The target is a bacterial polyketide cyclase/dehydrase: MSKVSMSTRIDASANQVWKVLSDFNGIPVFVDAFEKSTMEGLGVGAVRSLTLKSGGPPIVEKLERIDELAKTLSYSIVTSPLPLKDYFSTVEVIDLGSGQCEVKWYSTFEPKDVPEAEAVKIVEGVYTGGFEGLKKLFGAKLLK

The starting antibody Fv, numbered sequentially along each chain (H: heavy, L: light; target residues are unprefixed), is: VH: QVQLLESGAVLARPGTSVKISCKASGFSLTDRFMHWVKQRPGQGLEWIGGNDAGDGEPMYDPKFQGRVTITADTSTSTVFMELSSLRSEDTAVYYCARTQAISLDYWGQGTLVTVSS VL: DIQMTQSPSSLSASVGDRVTITCKASQDIRKLLSWYQQKPEKAPKSLIYYADSLEDGVPSRFSGSGSGTDYTLTISSLQPEDFATYYCLQPGWDTPTFGGGTKVEIK

Co-folded model of the target and the binder:
């Protein structure tokens, strides 16, 4: 079982950051690798289909859990061109007070036909890109 | 408590310059993009420009490019907007505002600039 | 530049009425839209961010909706303090742009 756990500090309130993160169909707003998202269903069990800017088959993901009070959301991959299987991921927003929060993004998975180090690097790259996108969105710079 | 306090009203002649200030408290200027917004009497809101005191690179609406200069002094927690070659259509209230969570969450009280002969 | 078309430019309503204001963007803005209330001689006040999320302290009679290019601010039961001018803003992939404003007046 491979694991990735990463976190970042966002200079915005936990409530505001959570509103963006909990919009399951809205992930392209802060993950630049995605061109668009379409979604079937509402709430737990909803399935989003993510179109990559690089082309190729979409990443299809299912919302497994959402907890508004704890500010946690968990999802799994249904189908993907990425070399991963049994991917399960959680995003959590932790209030730090004073208009700041911490975003934790962690997952478990198995490599699919690649070394573990390569699979881990792919997942870390996605989370790094997502954190950079969140920082632009909430860090007060104009979007470009 | 976040607060933006702008400098007082200005009466200016055409062709001169004005420099107005926006003093920030309750946050660090290096953590936020600061905006300037114009509102002519009875008119809507118009974005002028802004800057991030952390990287020092201002951005301007093309309509104001060349006449407006936005600067910051992090030691006094103050943002400035200087508008040159004043014209009658520059008579307006000028607001500073802070970006937060993809909105402008705190606004200064506005600075009235009146350009008259 | 992204053009923001706000409508209507003004409306008359009574206390208790449901009021609906729209903003249309010239391109998809991915819910990056905020709403502001401005009373005469006051600075604008942020009401809604990310199209549909209320700022702290904003009454629940205010709501936002929309996606893509079409966005709506709704006041479910207009109160005396709600007579004001309302603006939408897209915060900008290039230049932030405001809608033209909607003045809500007493009927």
């Amino acid at each position: 079982m491979s694991k990735v756990s990463m976190s970042t500090r966002i200079d915005a309130s936990a409530n505001q950051v959570w509103k963006v993160l909990s919009d399951f169909n809205g992930i392209p707003v802060f993950v630049d690798a995605f061109e668009k998202s379409t979604m079937e269903g509402l709430g737990v069990g909803a399935v989003r289909s993510l179109t990559l800017k690089s082309g190729g088959p979409p990443i299809v993901e299912k919302l497994e859990r959402i907890d508004e009070l704890a500010k946690t959301l968990s999802y799994s991959i249904v189908t993907s061109p990425l070399p991963l299987k049994d991917y399960f991921s959680t995003v959590e927003v932790i209030d730090l007070g004073s208009g700041q929060c911490e975003v934790k993004w962690y997952s478990t998975f198995e490599p699919k036909d690649v070394p573990e180090a390569e699979a881990v690097k792919i997942v870390e790259g996605v989370y790094t890109g997502g954190f950079e996108g969140l920082k632009k969105l909430f860090g007060a710079k104009l979007l470009k | 408590q976040v607060q933006l306090l702008e400098s007082g009203a200005v009466l200016a002649r055409p062709g001169t310059s004005v420099k107005i200030s926006c003093k920030a408290s309750g946050f660090s200027l290096t953590d936020r993009f600061m905006h300037w917004v114009k509102q002519r009497p009875g008119q809507g809101l118009e974005w002028i420009g802004g800057n991030d005191a952390g990287d020092g690179e201002p951005m301007y609406d093309p309509k104001f490019q060349g006449r407006v200069t936005i600067t910051a002094d992090t030691s006094t927690s103050t943002v400035f907007m200087e508008l040159s070659s004043l014209r009658s259509e520059d008579t307006a209230v000028y607001y500073c505002a802070r970006t937060q969570a993809i909105s402008l969450d705190y606004w200064g009280q506005g600075t009235l600039v009146t350009v008259s002969s | 530049d992204i053009q923001m078309t706000q409508s209507p430019s003004s409306l008359s309503a009574s206390v208790g009425d449901r009021v609906t204001i729209t903003c249309k963007a010239s391109q998809d803005i991915r819910k990056l839209l905020s709403w502001y209330q401005q009373k005469p001689e006051k600075a604008p006040k942020s009401l809604i961010y990310y199209a549909d999320s209320l700022e702290d302290g904003v009454p629940s009679r205010f709501s936002g909706s929309g996606s893509g290019t079409d966005y709506t601010l709704t006041i479910s039961s207009l109160q005396p303090e709600d007579f004001a001018t309302y603006y939408c803003l897209q915060p900008g992939w290039d230049t932030p742009t405001f809608g033209g404003g909607t003045k809500v007046e007493i009927k």

All structures here are computer models, and all binding effects are predicted from them, not measured.

## Variant 1: heavy CDR1

H:Asp31Asn + H:Arg32His changes two neighbors of Asp11: the aspartate sits near this like charge, while the arginine forms a salt bridge with it. Judged against the running best, still the starting design, predicted binding is about the same, and the pair is not kept.

Both new residues graze Ala140, and the L:Gly92 backbone hydrogen bond to Leu143 disappears. Relief of repulsion may offset the lost attraction.

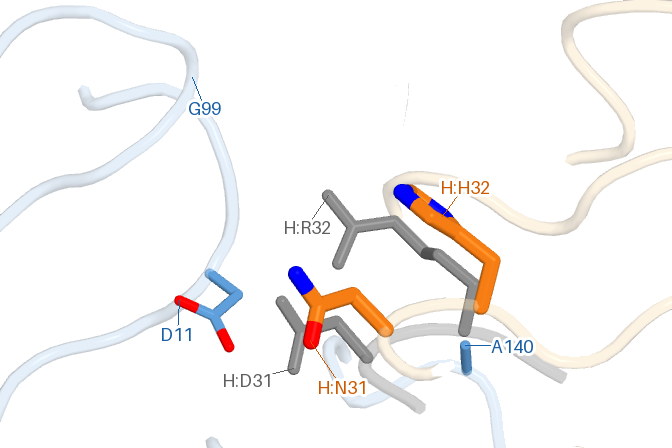
H:Asp31Asn + H:Arg32His near Asp11 and Ala140, with old side chains gray, new ones orange and target residues blue. In every panel, a dashed line is a polar contact in that particular model; the text follows the consensus of the predictions, so the two can differ.

## Variant 2: heavy and light CDR1

H:Phe33Gly + L:Leu32Lys replaces a ring lying against Ala140 and Leu142, and a leucine touching Val29, Leu137 and Leu143. The model flags a large affinity loss.

No reliable complex emerges. Removing the ring or putting charge into a nonpolar patch could each be responsible.

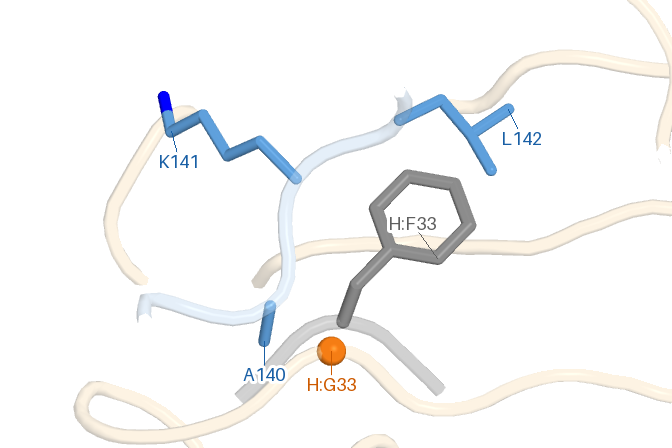
H:Phe33Gly, laid onto the earlier design's pose, beside Ala140, Lys141 and Leu142.

## Variant 3: light CDR3

L:Gly92Tyr adds a side chain where glycine makes a backbone hydrogen bond to Leu143. Predicted affinity holds level, and glycine stays.

Tyrosine preserves the bond and rests against Leu137 and Leu143. There seems to be room for a ring, but little reward.

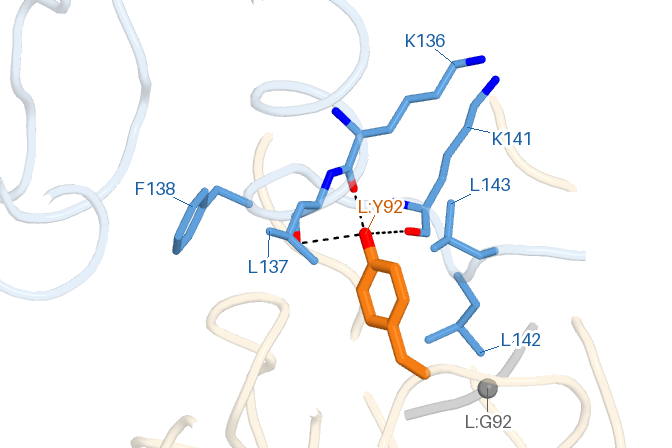
L:Gly92Tyr beside Leu137 and Leu143.

## Variant 4: light CDR1 and CDR3

L:Lys31Asn + L:Gly92Trp alters the lysine paired with Asp23 and the glycine bonded to Leu143. This variant is predicted to bind far more loosely.

Asparagine only brushes Asp23. Tryptophan meets Lys136 and Leu137 without the backbone bond, while H:Trp47 and H:Met59 lose Leu142. A new L:Asp52 salt bridge to Lys19 apparently cannot compensate for the missing Asp23 pairing, the larger ring, or both.

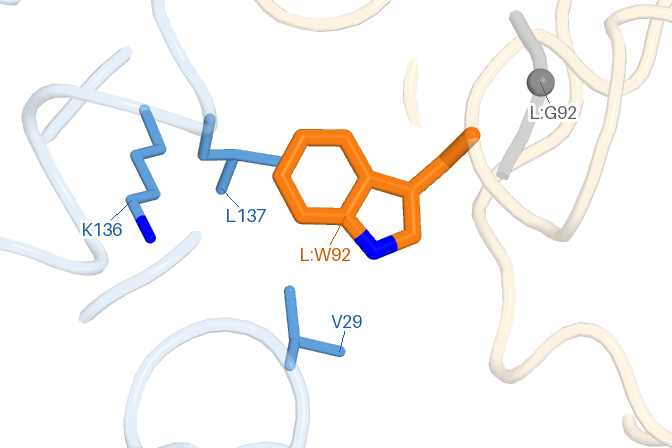
L:Gly92Trp with Val29, Lys136 and Leu137.

## Variant 5: heavy CDR1 and CDR2

H:Asp31Thr + H:Asp55Val removes two acids, one near Asp11 and one salt-bridged to Lys141. Introducing them is expected to lower binding sharply.

The model cannot place the antibody with confidence. Losing the Lys141 pairing is a plausible cause, though threonine is not tested alone.

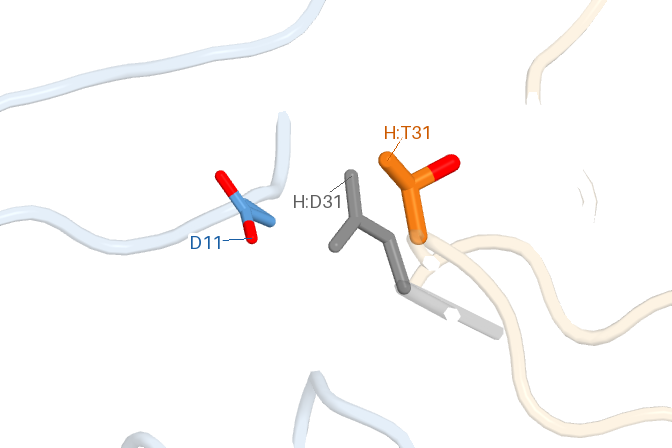
H:Asp31Thr beside Asp11.

## Variant 6: heavy CDR3 and light CDR1

H:Ile102Thr + L:Leu32Val shortens two residues that touch Leu137, with the leucine also reaching Val29 and Leu143. The pair likely disfavors complex formation strongly, by prediction.

The binding geometry becomes uncertain. Smaller side chains, one of them polar, may leave the hydrophobic patch poorly covered.

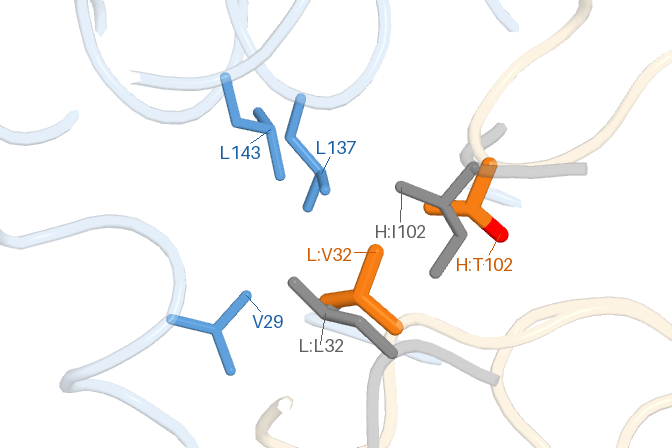
H:Ile102Thr + L:Leu32Val around Val29, Leu137 and Leu143.

## Variant 7: heavy CDR1

H:Asp31Lys reverses the charge next to Asp11. Compared with the running best, it confers greatly improved predicted binding and is carried forward.

Lysine makes only glancing contact with Asp11, Gln100, Gly139 and Ala140. Elsewhere L:Arg30 gains side-on contact with Pro28, while H:Trp47 loses Leu142 and L:Gly92 loses its backbone bond. Turning repulsion into attraction, which acts without close contact, probably explains the gain; the neutral replacements, both tried in pairs, offered no such attraction.

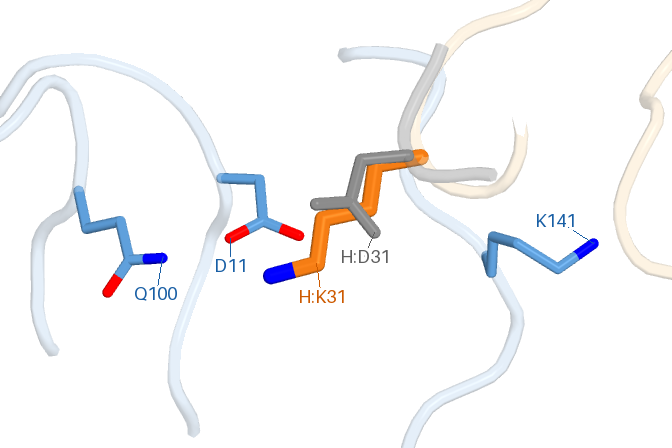
H:Asp31Lys with the target's Asp11, Gln100 and Lys141.

## Variant 8: heavy CDR3

H:Ala101Pro changes a small residue nestled against Gln16 and Phe138. The prediction flags a loss of affinity, so alanine stays.

Proline keeps Phe138 but gives up Gln16, which instead gains contacts with H:Gln100 and H:Ser103. Its constrained backbone may shift the loop into a poorer fit.

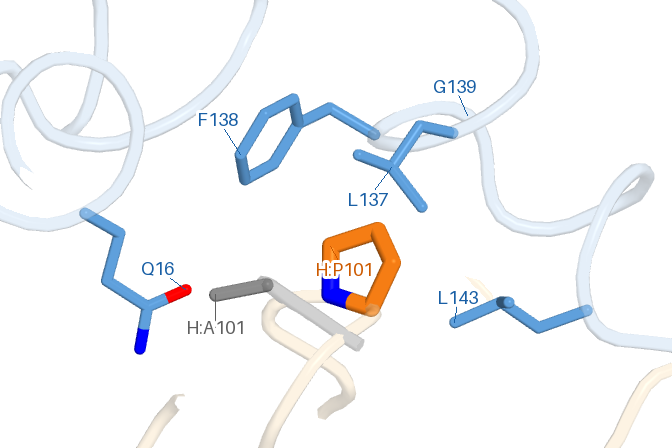
H:Ala101Pro near Gln16 and Phe138.

## Variant 9: heavy CDR3 and light CDR1

H:Ile102Val + L:Leu32Tyr trims the isoleucine on Leu137 and enlarges the leucine on Val29 and Leu137. Computed affinity falls far below the running best.

No dependable binding arrangement is found. Together with variants 2 and 6, this suggests a patch sensitive to shape as well as polarity, although neither position is isolated.

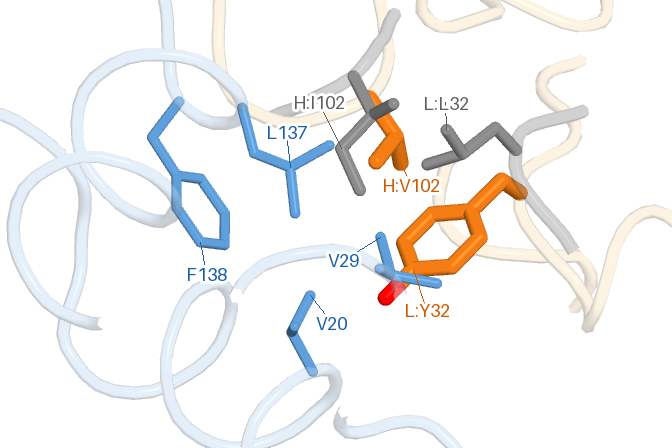
L:Leu32Tyr + H:Ile102Val near Val29 and Leu137.

## Variant 10: heavy and light CDR1

H:Phe33Leu + L:Arg30Val replaces a ring now just skimming Gly139, and an arginine that lies along Pro28 and Val29 and hydrogen-bonds to the backbones of Pro28 and Glu35. The modelled antibody binds much more loosely.

Its placement is too uncertain to read contacts. Valine lacks arginine's reach and charge, which may matter, but the leucine could also contribute.

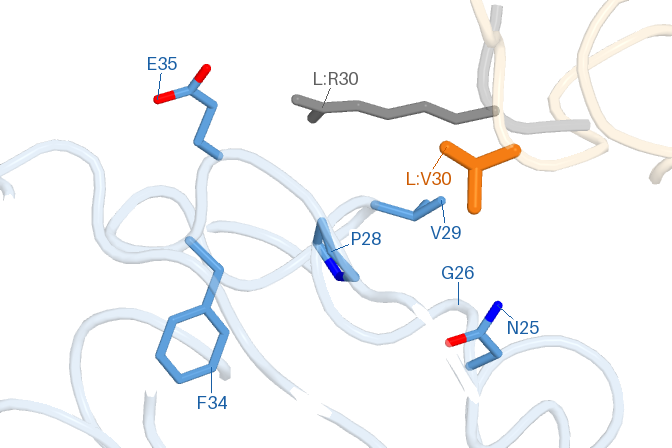
L:Arg30Val near Pro28, Val29 and Glu35.

## Variant 11: light framework and CDR2

L:Tyr49Ile + L:Glu55Asp changes a framework ring resting on Gln16 and an acid at that residue's fringe. Introducing the pair is predicted to lower binding greatly.

Isoleucine still touches Gln16, aspartate makes no lasting contact, and H:Phe33 gains a backbone bond to Ala140. These contacts do not explain so large a loss.

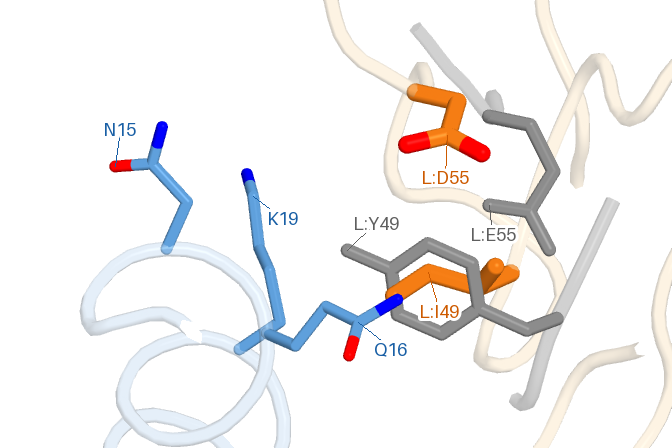
L:Tyr49Ile + L:Glu55Asp near Asn15, Gln16 and Lys19.

## Variant 12: heavy CDR3 and light CDR1

H:Thr99Phe + L:Arg30Lys replaces a threonine at the edge of Gly139 and the arginine contacting Pro28, Val29 and Glu35. The pair is predicted to favor complex formation and joins the running best.

Phenylalanine settles against Gly139, and H:Arg32 gains a hydrogen bond to the Phe138 backbone. Lysine still lies along Pro28 and Val29 but drops arginine's hydrogen bonds, so those appear dispensable. Glycine leaves backbone exposed for a flat ring to cover, which may help, though the credit cannot be divided.

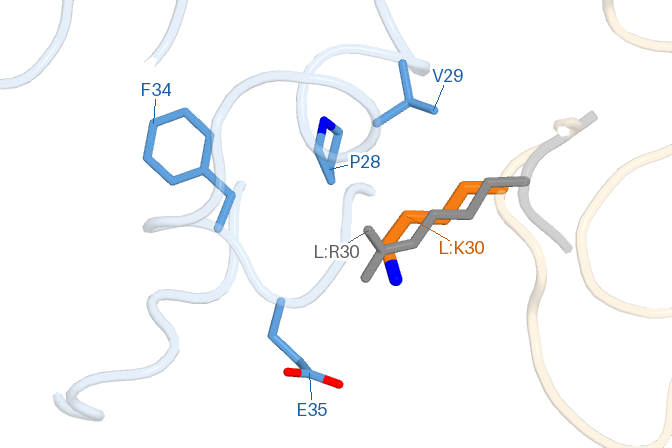
L:Arg30Lys with Pro28, Val29 and Glu35.

## Variant 13: light CDR1

L:Lys31Arg exchanges the base salt-bridged to Asp23. Against the running best, it confers diminished predicted binding and is set aside.

Arginine keeps that bridge, but H:Lys31 loses one it has formed with Asp11, and H:Arg32 loses its Phe138 bond. The bulkier group may nudge the whole antibody, suggesting that charge alone is not enough here.

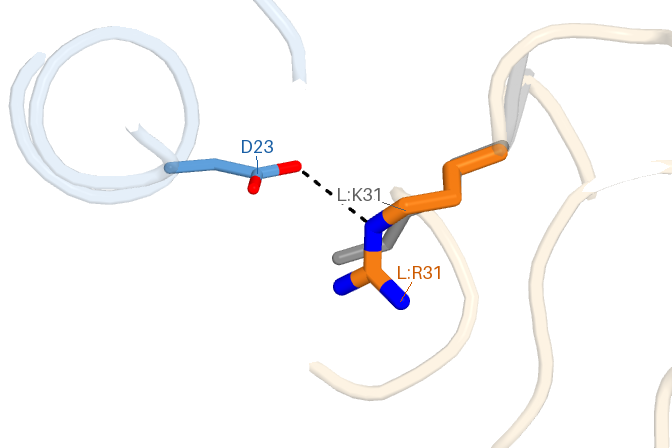
L:Lys31Arg beside Asp23.

## Variant 14: heavy CDR1 and CDR2

H:Phe33Val + H:Pro58Thr changes a ring currently against Leu142 and a proline with no persistent target contact. The model flags an affinity gain, and both changes are kept.

Valine touches Gly139, Lys141 and Leu142 and makes a backbone hydrogen bond to Gly139; threonine grazes Leu142. H:Glu57 gains a salt bridge to Lys144 and H:Arg32 leans on Asp11, while the H:Lys31 bridge is lost. Compact valine may let the target loop approach, or removing proline may relax CDR2. Smallness alone is no rule, since glycine and leucine at H:33 fared poorly in other pairings.

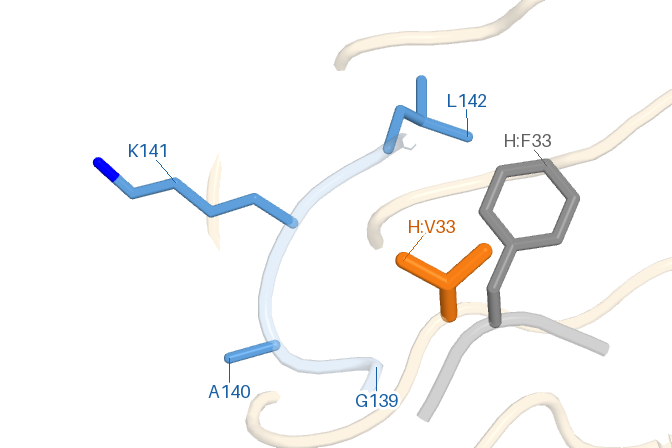
H:Phe33Val with Gly139, Ala140, Lys141 and Leu142.

## Variant 15: heavy CDR2 and light CDR1

H:Glu57Leu + L:Lys31Leu replaces the salt-bridge partners of Lys144 and Asp23. Predicted affinity drops steeply from the running best.

The leucines merely brush Leu142 and Asp23, and L:Tyr50 loses its packing against Asp23. New light-chain contacts with Lys19, Lys136 and Leu143 probably cannot repay two missing ion pairs.

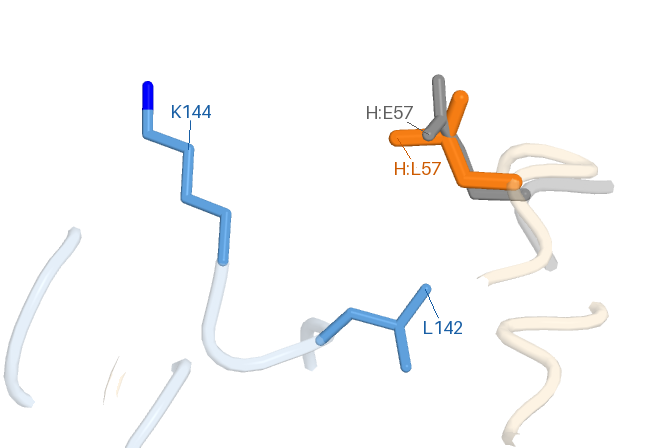
H:Glu57Leu near Leu142 and Lys144.

## Variant 16: heavy CDR2 and light CDR3

H:Thr58Leu + L:Gly92Ala enlarges residues in faint contact with Leu142 and Leu143, respectively. The variant is predicted to bind much like the running best and is not adopted.

Leucine skims Leu142 and Lys144, alanine meets Leu143, and L:Tyr50 loses Val29. Both positions seem to tolerate added bulk without profiting from it.

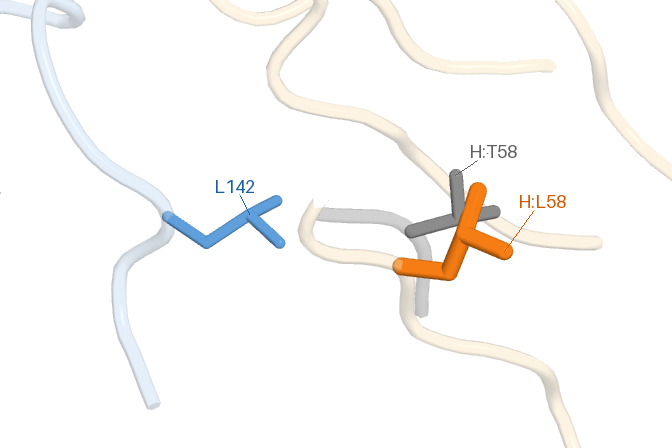
H:Thr58Leu beside Leu142.

## What the target asks of a binder

The best design is variant 14, carrying H:Asp31Lys + H:Phe33Val + H:Pro58Thr + H:Thr99Phe + L:Arg30Lys. It has a confidently modelled interface and far better predicted binding than the start.

Its sequence is: VH: QVQLLESGAVLARPGTSVKISCKASGFSLTKRVMHWVKQRPGQGLEWIGGNDAGDGETMYDPKFQGRVTITADTSTSTVFMELSSLRSEDTAVYYCARFQAISLDYWGQGTLVTVSS VL: DIQMTQSPSSLSASVGDRVTITCKASQDIKKLLSWYQQKPEKAPKSLIYYADSLEDGVPSRFSGSGSGTDYTLTISSLQPEDFATYYCLQPGWDTPTFGGGTKVEIK

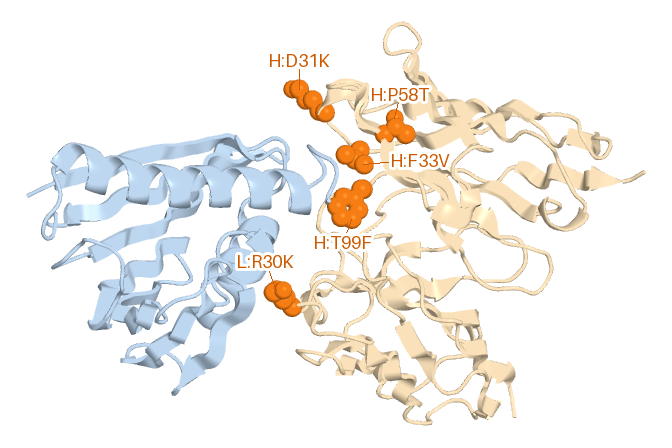
The final complex, with the target pale blue, the binder pale orange and side chains that differ from the start as orange spheres.

The predictions favor aliphatic cover for the target's hydrophobic patch: L:Leu32 on Val29 and Leu143, and H:Ile102 on Leu137. Along the Gly139 to Leu142 loop they favor compact H:Val33 and aromatic H:Phe99, each introduced with another change. H:Val33, H:Gln100 and H:Ile102 also hydrogen-bond to the target's backbone. Small H:Ala101 suits Gln16 and Phe138, while L:Tyr49 and L:Tyr50 cover the helix bearing Gln16, Lys19 and Val20.

Around this core, the predictions favor complementary charge. Lysine at H:31 near Asp11 is the clearest single gain. L:Lys31 pairs with Asp23, and every variant replacing it fares worse, even with arginine. H:Glu57 meets Lys144, and a long basic side chain at L:30 lies along Pro28 and Val29.

The predictions argue against an acid facing Asp11, proline at H:101 and nonpolar replacements for salt-bridge partners. On evidence from paired changes only, they also discourage reshaping L:Leu32 and H:Ile102, or L:Tyr49 and L:Glu55. Extra bulk at H:58 or L:92 brings no predicted benefit.